The target is a carph-isopro domain-containing protein from Paracoccus.

Target sequence: MTYAHRIIQKFGGVRAAAAACRKAPSTVQGWKDRGSIPDAEKPLVLAAAIRNGIAISRDDFWPIDSTTSEDAA

Starting nanobody (VHH), numbered sequentially along the chain: EVKLVESGGGLVQPGGSLRLSCAASGSDISMYVMGWYRQTPGKQRDLVADIDIDGNTVYGDSVKGRFTISRDNTKNTVYLQMNSLKPEDTAVYYCYGIDSLVDDYWGQGTQVTVSS

Predicted starting complex, target first:
């Protein structure tokens, strides 16, 4: 499961995430389909998580598993 | 890395207005989500407003139509215009920012008191 999919699930799905982020459902569906959230959009997603009391942090926005090695560069 | 300093709080009568400022230093905030939360003693903090890099805003339900958030990237500052103030708006108001690395930053807060 991609990090984008996992974040969207924490909101309660595409429509819930879209409502929380004040984005069109098609935009959030695009994030889920690509498995990534554009870097410019990540701050507003965290802002939405904070507004809604959803346990999301910086570490949720970067790939889990083997992809965390890119943070070392 | 960014330092946020709030100002403009104070005592105001019901129905009055205040303008809060959040001056940022250490980093350019043009690419940050910036906003305001408020907290009364013994309660969780409440969203007041935030504004994204495109200028899109979100407001708390209790302040919609009365408060306006804005940003001036040339001054590296975010403003909160508070009109038609009510006693229930009394709180400590915190500026916050979220950068492109999804790190969040908070100011120390400024007291707003709405009372006769």
């Amino acid at each position: 499961m991609t990090y984008a999919h996992r974040i969207i699930q924490k909101f309660g799905g595409v429509r819930a995430a879209a409502a929380a982020c004040r984005k069109a459902p098609s935009t959030v569906q695009g994030w889920k389909d690509r498995g990534s959230i554009p870097d410019a959009e990540k701050p507003l997603v965290l802002a939405a998580a904070i507004r809604n009391g959803i346990a999301i942090s910086r570490d949720d926005f970067w790939p889990i598993d083997s992809t965390t090695s890119e943070d070392a560069a | 890395e960014v330092k946020l300093v709030e100002s403009g709080g104070g005592l105001v009568q019901p129905g009055g207005s205040l303008r809060l400022s959040c001056a940022a230093s250490g980093s350019d905030i043009s690419m940050y989500v910036m906003g305001w939360y408020r907290q009364t003693p013994g309660k969780q903090r409440d969203l007041v407003a935030d504004i994204d890099i495109d200028g899109n805003t979100v407001y708390g339900d209790s302040v919609k139509g009365r408060f306006t958030i804005s940003r001036d990237n040339t001054k590296n500052t975010v403003y909160l215009q508070m009109n038609s103030l009510k006693p229930e708006d009394t709180a400590v108001y915190y500026c916050y920012g979220i950068d492109s690395l999804v790190d969040d930053y908070w100011g120390q807060g400024t007291q707003v008191t709405v009372s006769s």

All structures and outcomes described here are computed predictions, and none comes from an experiment.

Round 1 makes the substitution D104V in the binder's CDR3, where the aspartate has no steady target contact. Predicted affinity increases, and the variant becomes the template for subsequent substitutions. V104 lightly touches target L46, and a small hydrophobic side chain probably suits that leucine better than a carboxylate does.

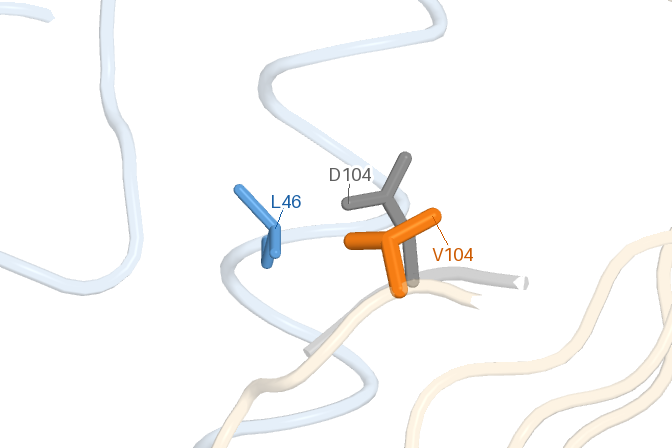
D104V beside target L46, with the old side chain in gray, the new one in orange and the target in blue. Each close-up shows one of several predicted models, with close polar atoms joined by dashes; the discussion ignores those that don't recur across predictions.

Round 2 combines N56D and V58I in CDR2 with L101G in CDR3. In the template, N56 makes no steady contact, V58 rests against target R22 and R51, and the L101 backbone hydrogen-bonds to target R58 and W62. The set is predicted to weaken binding and is dropped. I58 keeps the valine's partners and D56 gains none, but G101 only grazes R58 and W62, and binder D50 loses its packing against target R51. Glycine may leave the loop too flexible to hold its hydrogen bonds.

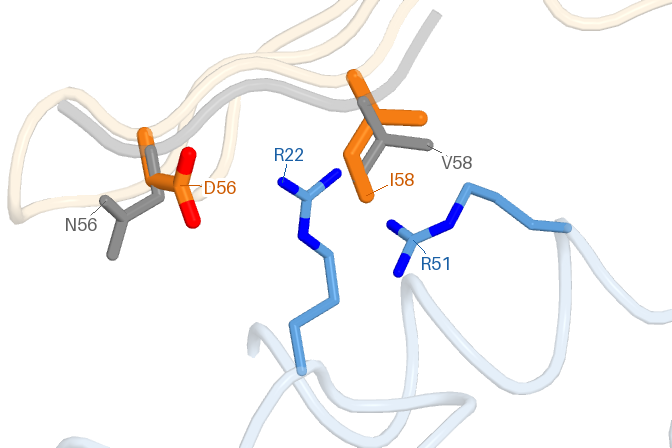
V58I and N56D, with target R22 and R51.

Round 3 introduces T57G, V58F and I98P. Binder T57 brushes target R22, V58 contacts R22 and R51, and I98 in CDR3 lies against the target's helical residues P43, L46 and A47. Predicted binding is greatly reduced, so the template is retained. The variant cannot be placed reliably on the target. Proline may distort CDR3 and remove hydrophobic packing, although the CDR2 substitutions could also contribute.

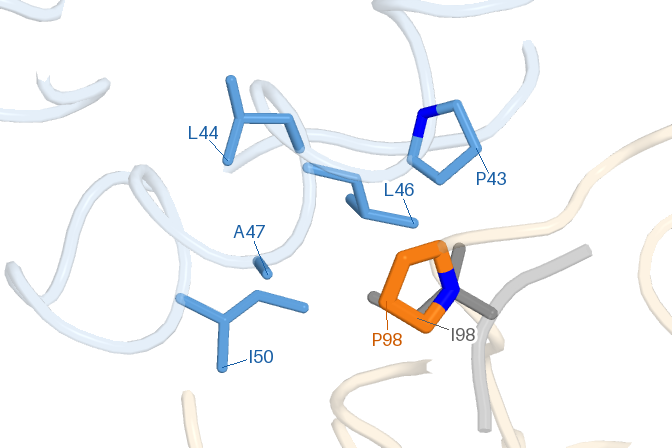
I98P, with target P43, L44, L46, A47 and I50.

Round 4 tests D50L, I98E, S100R and V102A. Binder D50 packs against target R51 and forms a salt bridge with it, I98 covers target P43, L46 and A47, S100 skims D39 and P43, and V102 sits against K42, L46, R58 and F61. The combination is predicted to destabilize the complex severely and is discarded. No dependable binding geometry emerges. Losing the salt bridge, placing a charge on a nonpolar patch and shrinking the valine are all plausible causes.

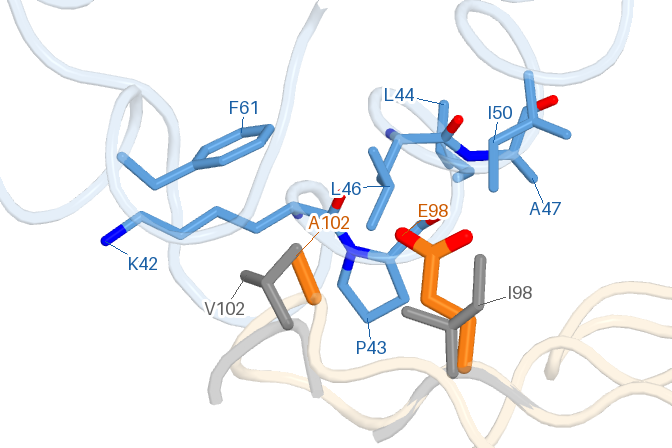
I98E and V102A overlaid on the template's pose, with target K42, P43, L44, L46, A47, I50 and F61.

Round 5 pairs I29S and V33M in CDR1 with S100F and D103Y in CDR3. Binder I29 has no steady contact, V33 meets target P43 and L44, S100 lightly touches D39 and P43, and D103 forms a salt bridge with target R58. Predicted binding is improved, and all four substitutions enter the template. M33 now lies on target A47, while binder Y32 takes over P43 and L44 and binder V102 also reaches P43. Y103 packs against target R58, F100 grazes P43, and S29 remains free. The added packing may outweigh the loss of the salt bridge, of the L101 hydrogen bond to target W62 and of D50 packing against target R51, but no substitution can be credited individually.

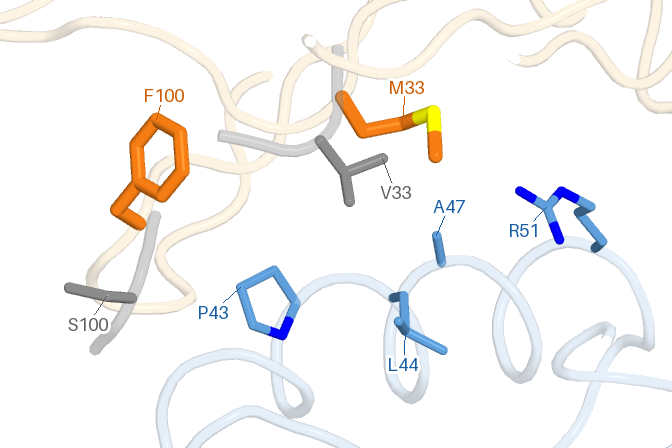
V33M and S100F, with target P43, L44, A47 and R51.

Round 6 makes Y32F, F100L, L101F and V102I. Binder Y32 contacts target P43 and L44, F100 brushes P43, the L101 backbone bonds to target R58, and V102 nestles among target K42, P43, L46, R58, F61 and W62. Predicted affinity decreases, and the template stands. F101 preserves the backbone bond, but F32 loses L44, L100 has no steady contact, and I102 keeps only K42, L46 and F61. The larger isoleucine may fit this site less closely than valine.

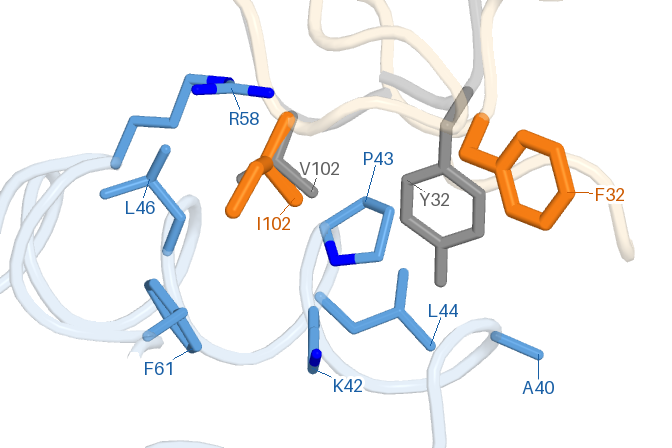
V102I and Y32F, with target A40, K42, P43, L44, L46, R58 and F61.

Round 7 applies Y32F, V58I, D99W and V102T. Binder Y32 rests on target P43 and L44, V58 on R22 and R51, and V102 in the site around L46 and F61, while D99 only just reaches P43. These substitutions are predicted to weaken binding sharply and are not kept. The variant has no reliable pose. Threonine brings a hydroxyl into a largely nonpolar site and tryptophan may disturb CDR3, but their effects cannot be separated.

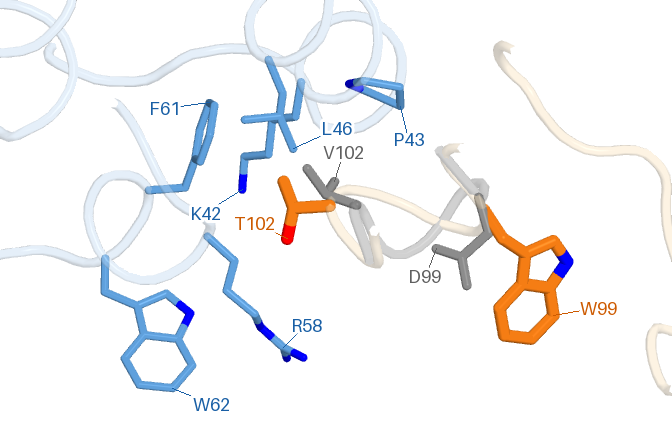
V102T and D99W, with target K42, P43, L46, R58, F61 and W62.

Round 8 combines Y32R, D50V, I98Q and L101V. The original residues supply, respectively, packing against target P43 and L44, the salt bridge to R51, packing against P43, L46 and A47, and the backbone bond to R58. Predicted affinity decreases steeply, leaving the template in place. The variant's position on the target is uncertain. Removing the charge partner of R51 and making binder position 98 polar are likely liabilities.

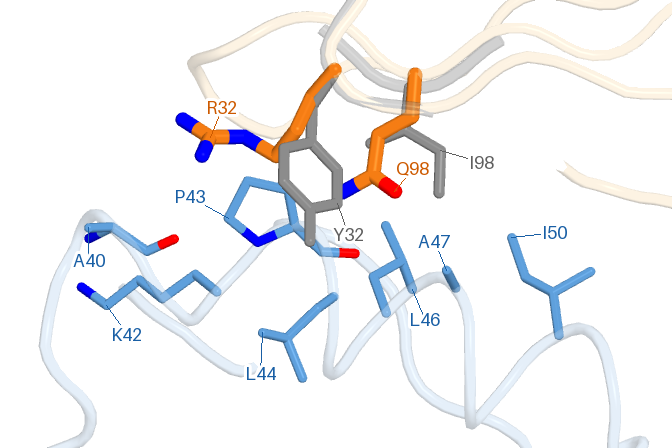
I98Q and Y32R overlaid on the template's pose, with target A40, K42, P43, L44, L46, A47 and I50.

Round 9 introduces D50A, Y96F, I98Y and D99R. Binder D50 pairs with target R51 and I98 covers the patch at P43, L46 and A47, while Y96 and D99 lightly touch A47 and P43, respectively. The set is predicted to destabilize the complex strongly and is rejected. No well-defined pose is obtained. Alanine cannot form the salt bridge, tyrosine may be too bulky for the patch, and the charge reversal may alter the loop.

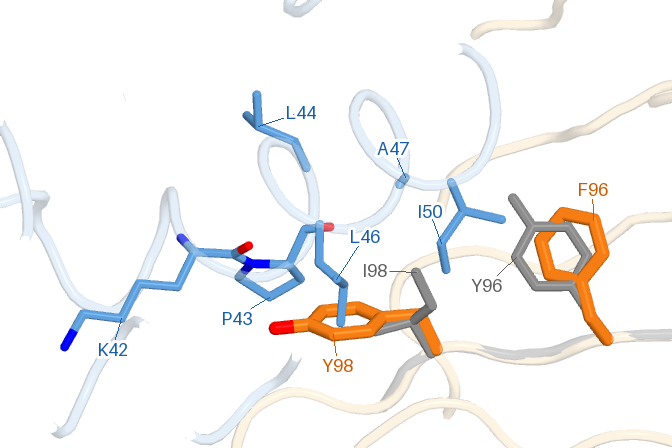
I98Y and Y96F overlaid on the template's pose, with target K42, P43, L44, L46, A47 and I50.

Round 10 tests M33E, D50W and Y103Q. Binder M33 contacts target A47, D50 forms the salt bridge with R51, and Y103 lies against R58. Predicted binding is greatly reduced, and the template is kept. E33 retains A47 and forms its own salt bridge with R51, W50 packs against target R22 and R51, and Q103 still meets R58. Binder Y37 and I98 gain contacts with target I50, but V58 loses target R51 and I98 loses P43. The bulky tryptophan may shift the interface in a way the new salt bridge cannot offset.

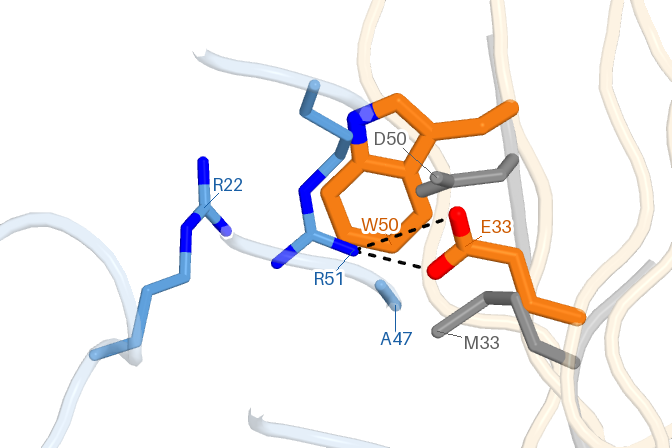
M33E and D50W, with target R22, A47 and R51.

Round 11 makes T57R, D99F, L101M and V102L. The backbones of binder T57 and L101 bond to target R22 and R58, respectively, D99 grazes P43, and V102 occupies the site around L46 and F61. A large decrease in predicted affinity follows, and the variant is set aside. R57 and F99 have no steady contacts, M101 keeps its bond, and L102 loses target L46 and W62. Binder Y37 gains packing against target R51, but Y32 loses L44 and I98 loses P43. This pattern suggests that CDR3 seats less well on the target helix.

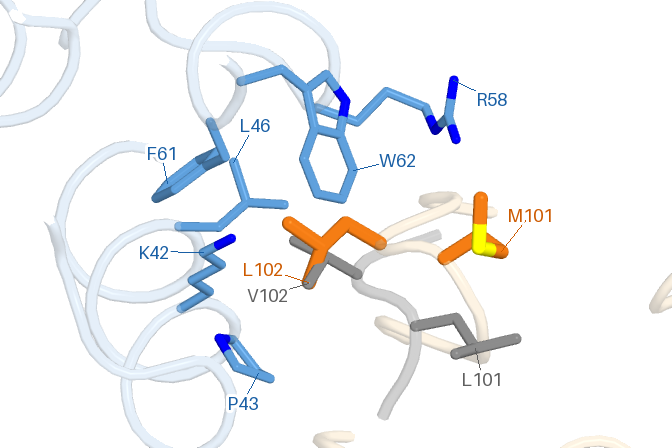
V102L and L101M, with target K42, P43, L46, R58, F61 and W62.

Round 12 changes CDR1 through D28S, S30I and Y32R. Binder D28 and S30 have no steady contacts, and Y32 lies against target P43 and L44. The substitutions are predicted to stabilize the complex, and this variant becomes the template. R32 preserves the tyrosine's contacts and adds a hydrogen bond to the backbone of target A40, while binder M33 gains L44. Arginine plausibly helps because its long side chain can pack while its tip donates a hydrogen bond. S28 and I30 stay off the target, although indirect effects remain possible. Y32R also appears in round 8, which suggests that the accompanying substitutions drive the loss there.

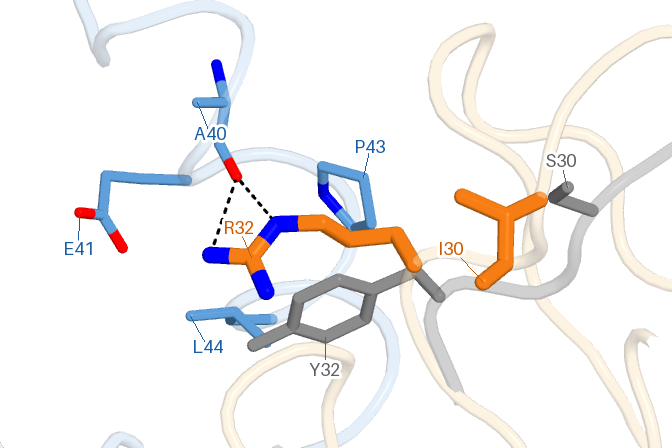
Y32R and S30I, with target A40, E41, P43 and L44.

Round 13 applies M33I, I98L, L101Q and V102Y. Binder M33 contacts target L44 and A47, I98 covers P43, L46 and A47, the L101 backbone bonds to R58, and V102 fills the site around L46 and F61. The combination is predicted to weaken binding severely and is not carried forward. No trustworthy pose results. Tyrosine is probably too large for the valine's site, and altered branching at binder positions 33 and 98 may add to the mismatch.

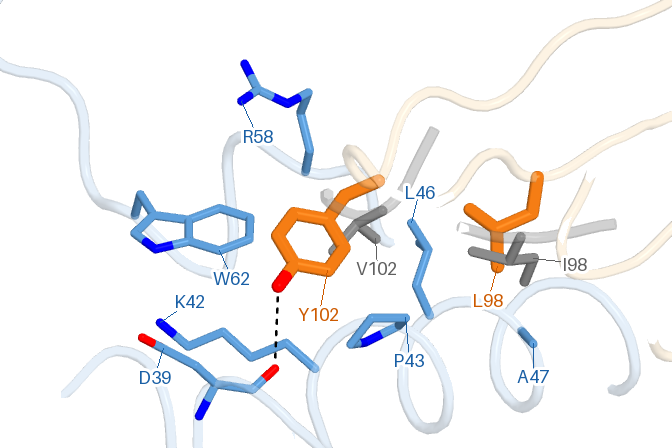
V102Y and I98L, with target D39, K42, P43, L46, A47, R58 and W62.

Round 14 tests Y96V alone, at a CDR3 residue that only brushes target A47. Predicted binding is essentially unchanged, and the template keeps Y96. V96 makes no steady target contact, suggesting that the ring contributes little at the interface.

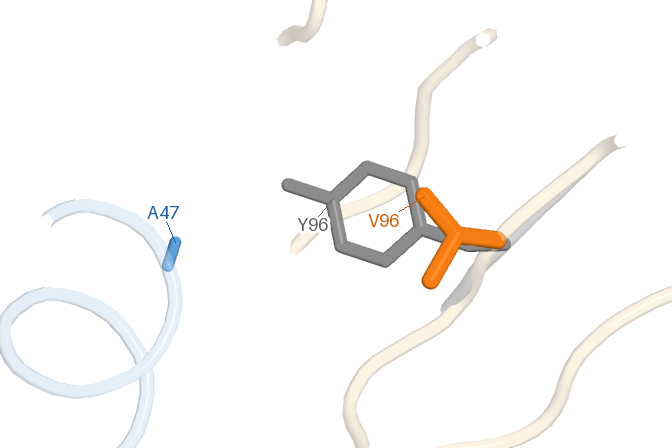
Y96V, with target A47.

Round 15 combines R32I, F100Y and Y103W. Binder R32 bonds to the target A40 backbone and rests on P43 and L44, F100 skims D39 and P43, and Y103 contacts R58. Predicted affinity stays about the same, so the template is retained. I32 keeps P43 and L44 without the hydrogen bond, Y100 grazes P43, W103 packs against R58, and binder M33 loses L44. Packing may matter more than exact residue identity here, although opposing effects could cancel.

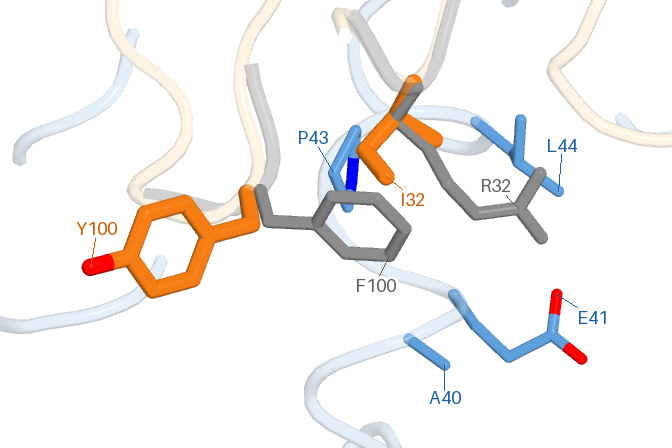
R32I and F100Y, with target A40, E41, P43 and L44.

Round 16 makes D99L, replacing a CDR3 aspartate that has only marginal contact with target P43. This single substitution is predicted to destabilize the complex strongly and is discarded. L99 has no steady contact. Binder R32 loses both its bond to target A40 and its packing against L44, while binder L101 loses its bond to target R58 and instead meets D39. D99 may therefore act indirectly, holding CDR3 and the neighboring CDR1 in a suitable arrangement.

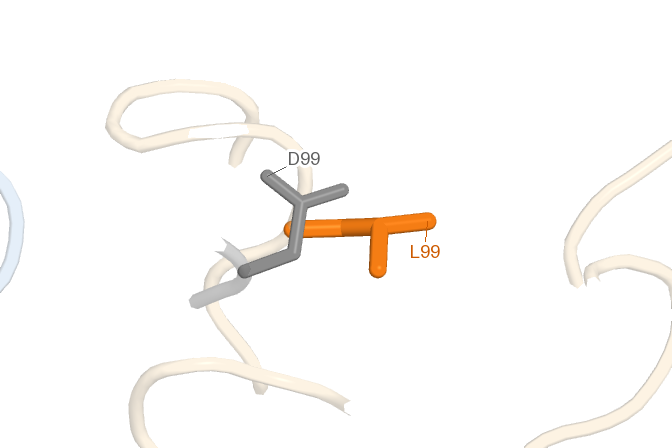
Close-up of the binder substitution D99L.

The best design overall is the round 12 variant, which carries D28S, I29S, S30I, Y32R, V33M, S100F, D103Y and D104V. Its predicted binding is greatly improved over that of the starting nanobody, and its interface is modelled with confidence.

Final sequence: EVKLVESGGGLVQPGGSLRLSCAASGSSSIMRMMGWYRQTPGKQRDLVADIDIDGNTVYGDSVKGRFTISRDNTKNTVYLQMNSLKPEDTAVYYCYGIDFLVYVYWGQGTQVTVSS

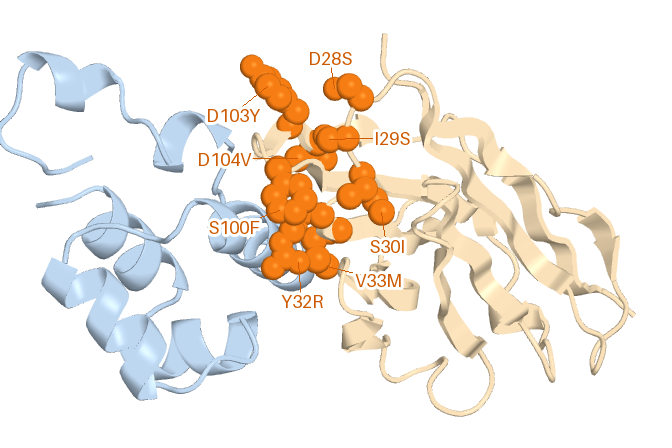
The whole final complex, with the target in pale blue, the binder in pale orange and side chains that differ from the start as orange spheres.

The predictions favor a binder that covers the target's helical surface with closely fitting aliphatic side chains. Binder I98 lies on target P43, L46 and A47, V102 fits among K42, P43, L46, R58, F61 and W62, and V104 covers L46 and I50. Valine in place of aspartate at position 104 is the only gain traced to a single substitution.

Around this core, the predictions favor arginine at binder position 32 against target P43 and L44, with isoleucine apparently tolerated, methionine at 33 against L44 and A47, and an aromatic residue at 103 against R58, which the binder's L101 backbone also engages. Target R51 is best served by a salt bridge from binder D50, packing from L47 and V58, and a hydrogen bond to its backbone from framework Y37, which also rests on target I50. Aspartate is favored at binder position 99 despite its minimal contact.

The substitutions to avoid are those that replace binder D50, D99 or I98, change the size or polarity of V102, or put glycine at position 101. Every variant carrying one is predicted to bind more weakly, although only D99L is tested in isolation.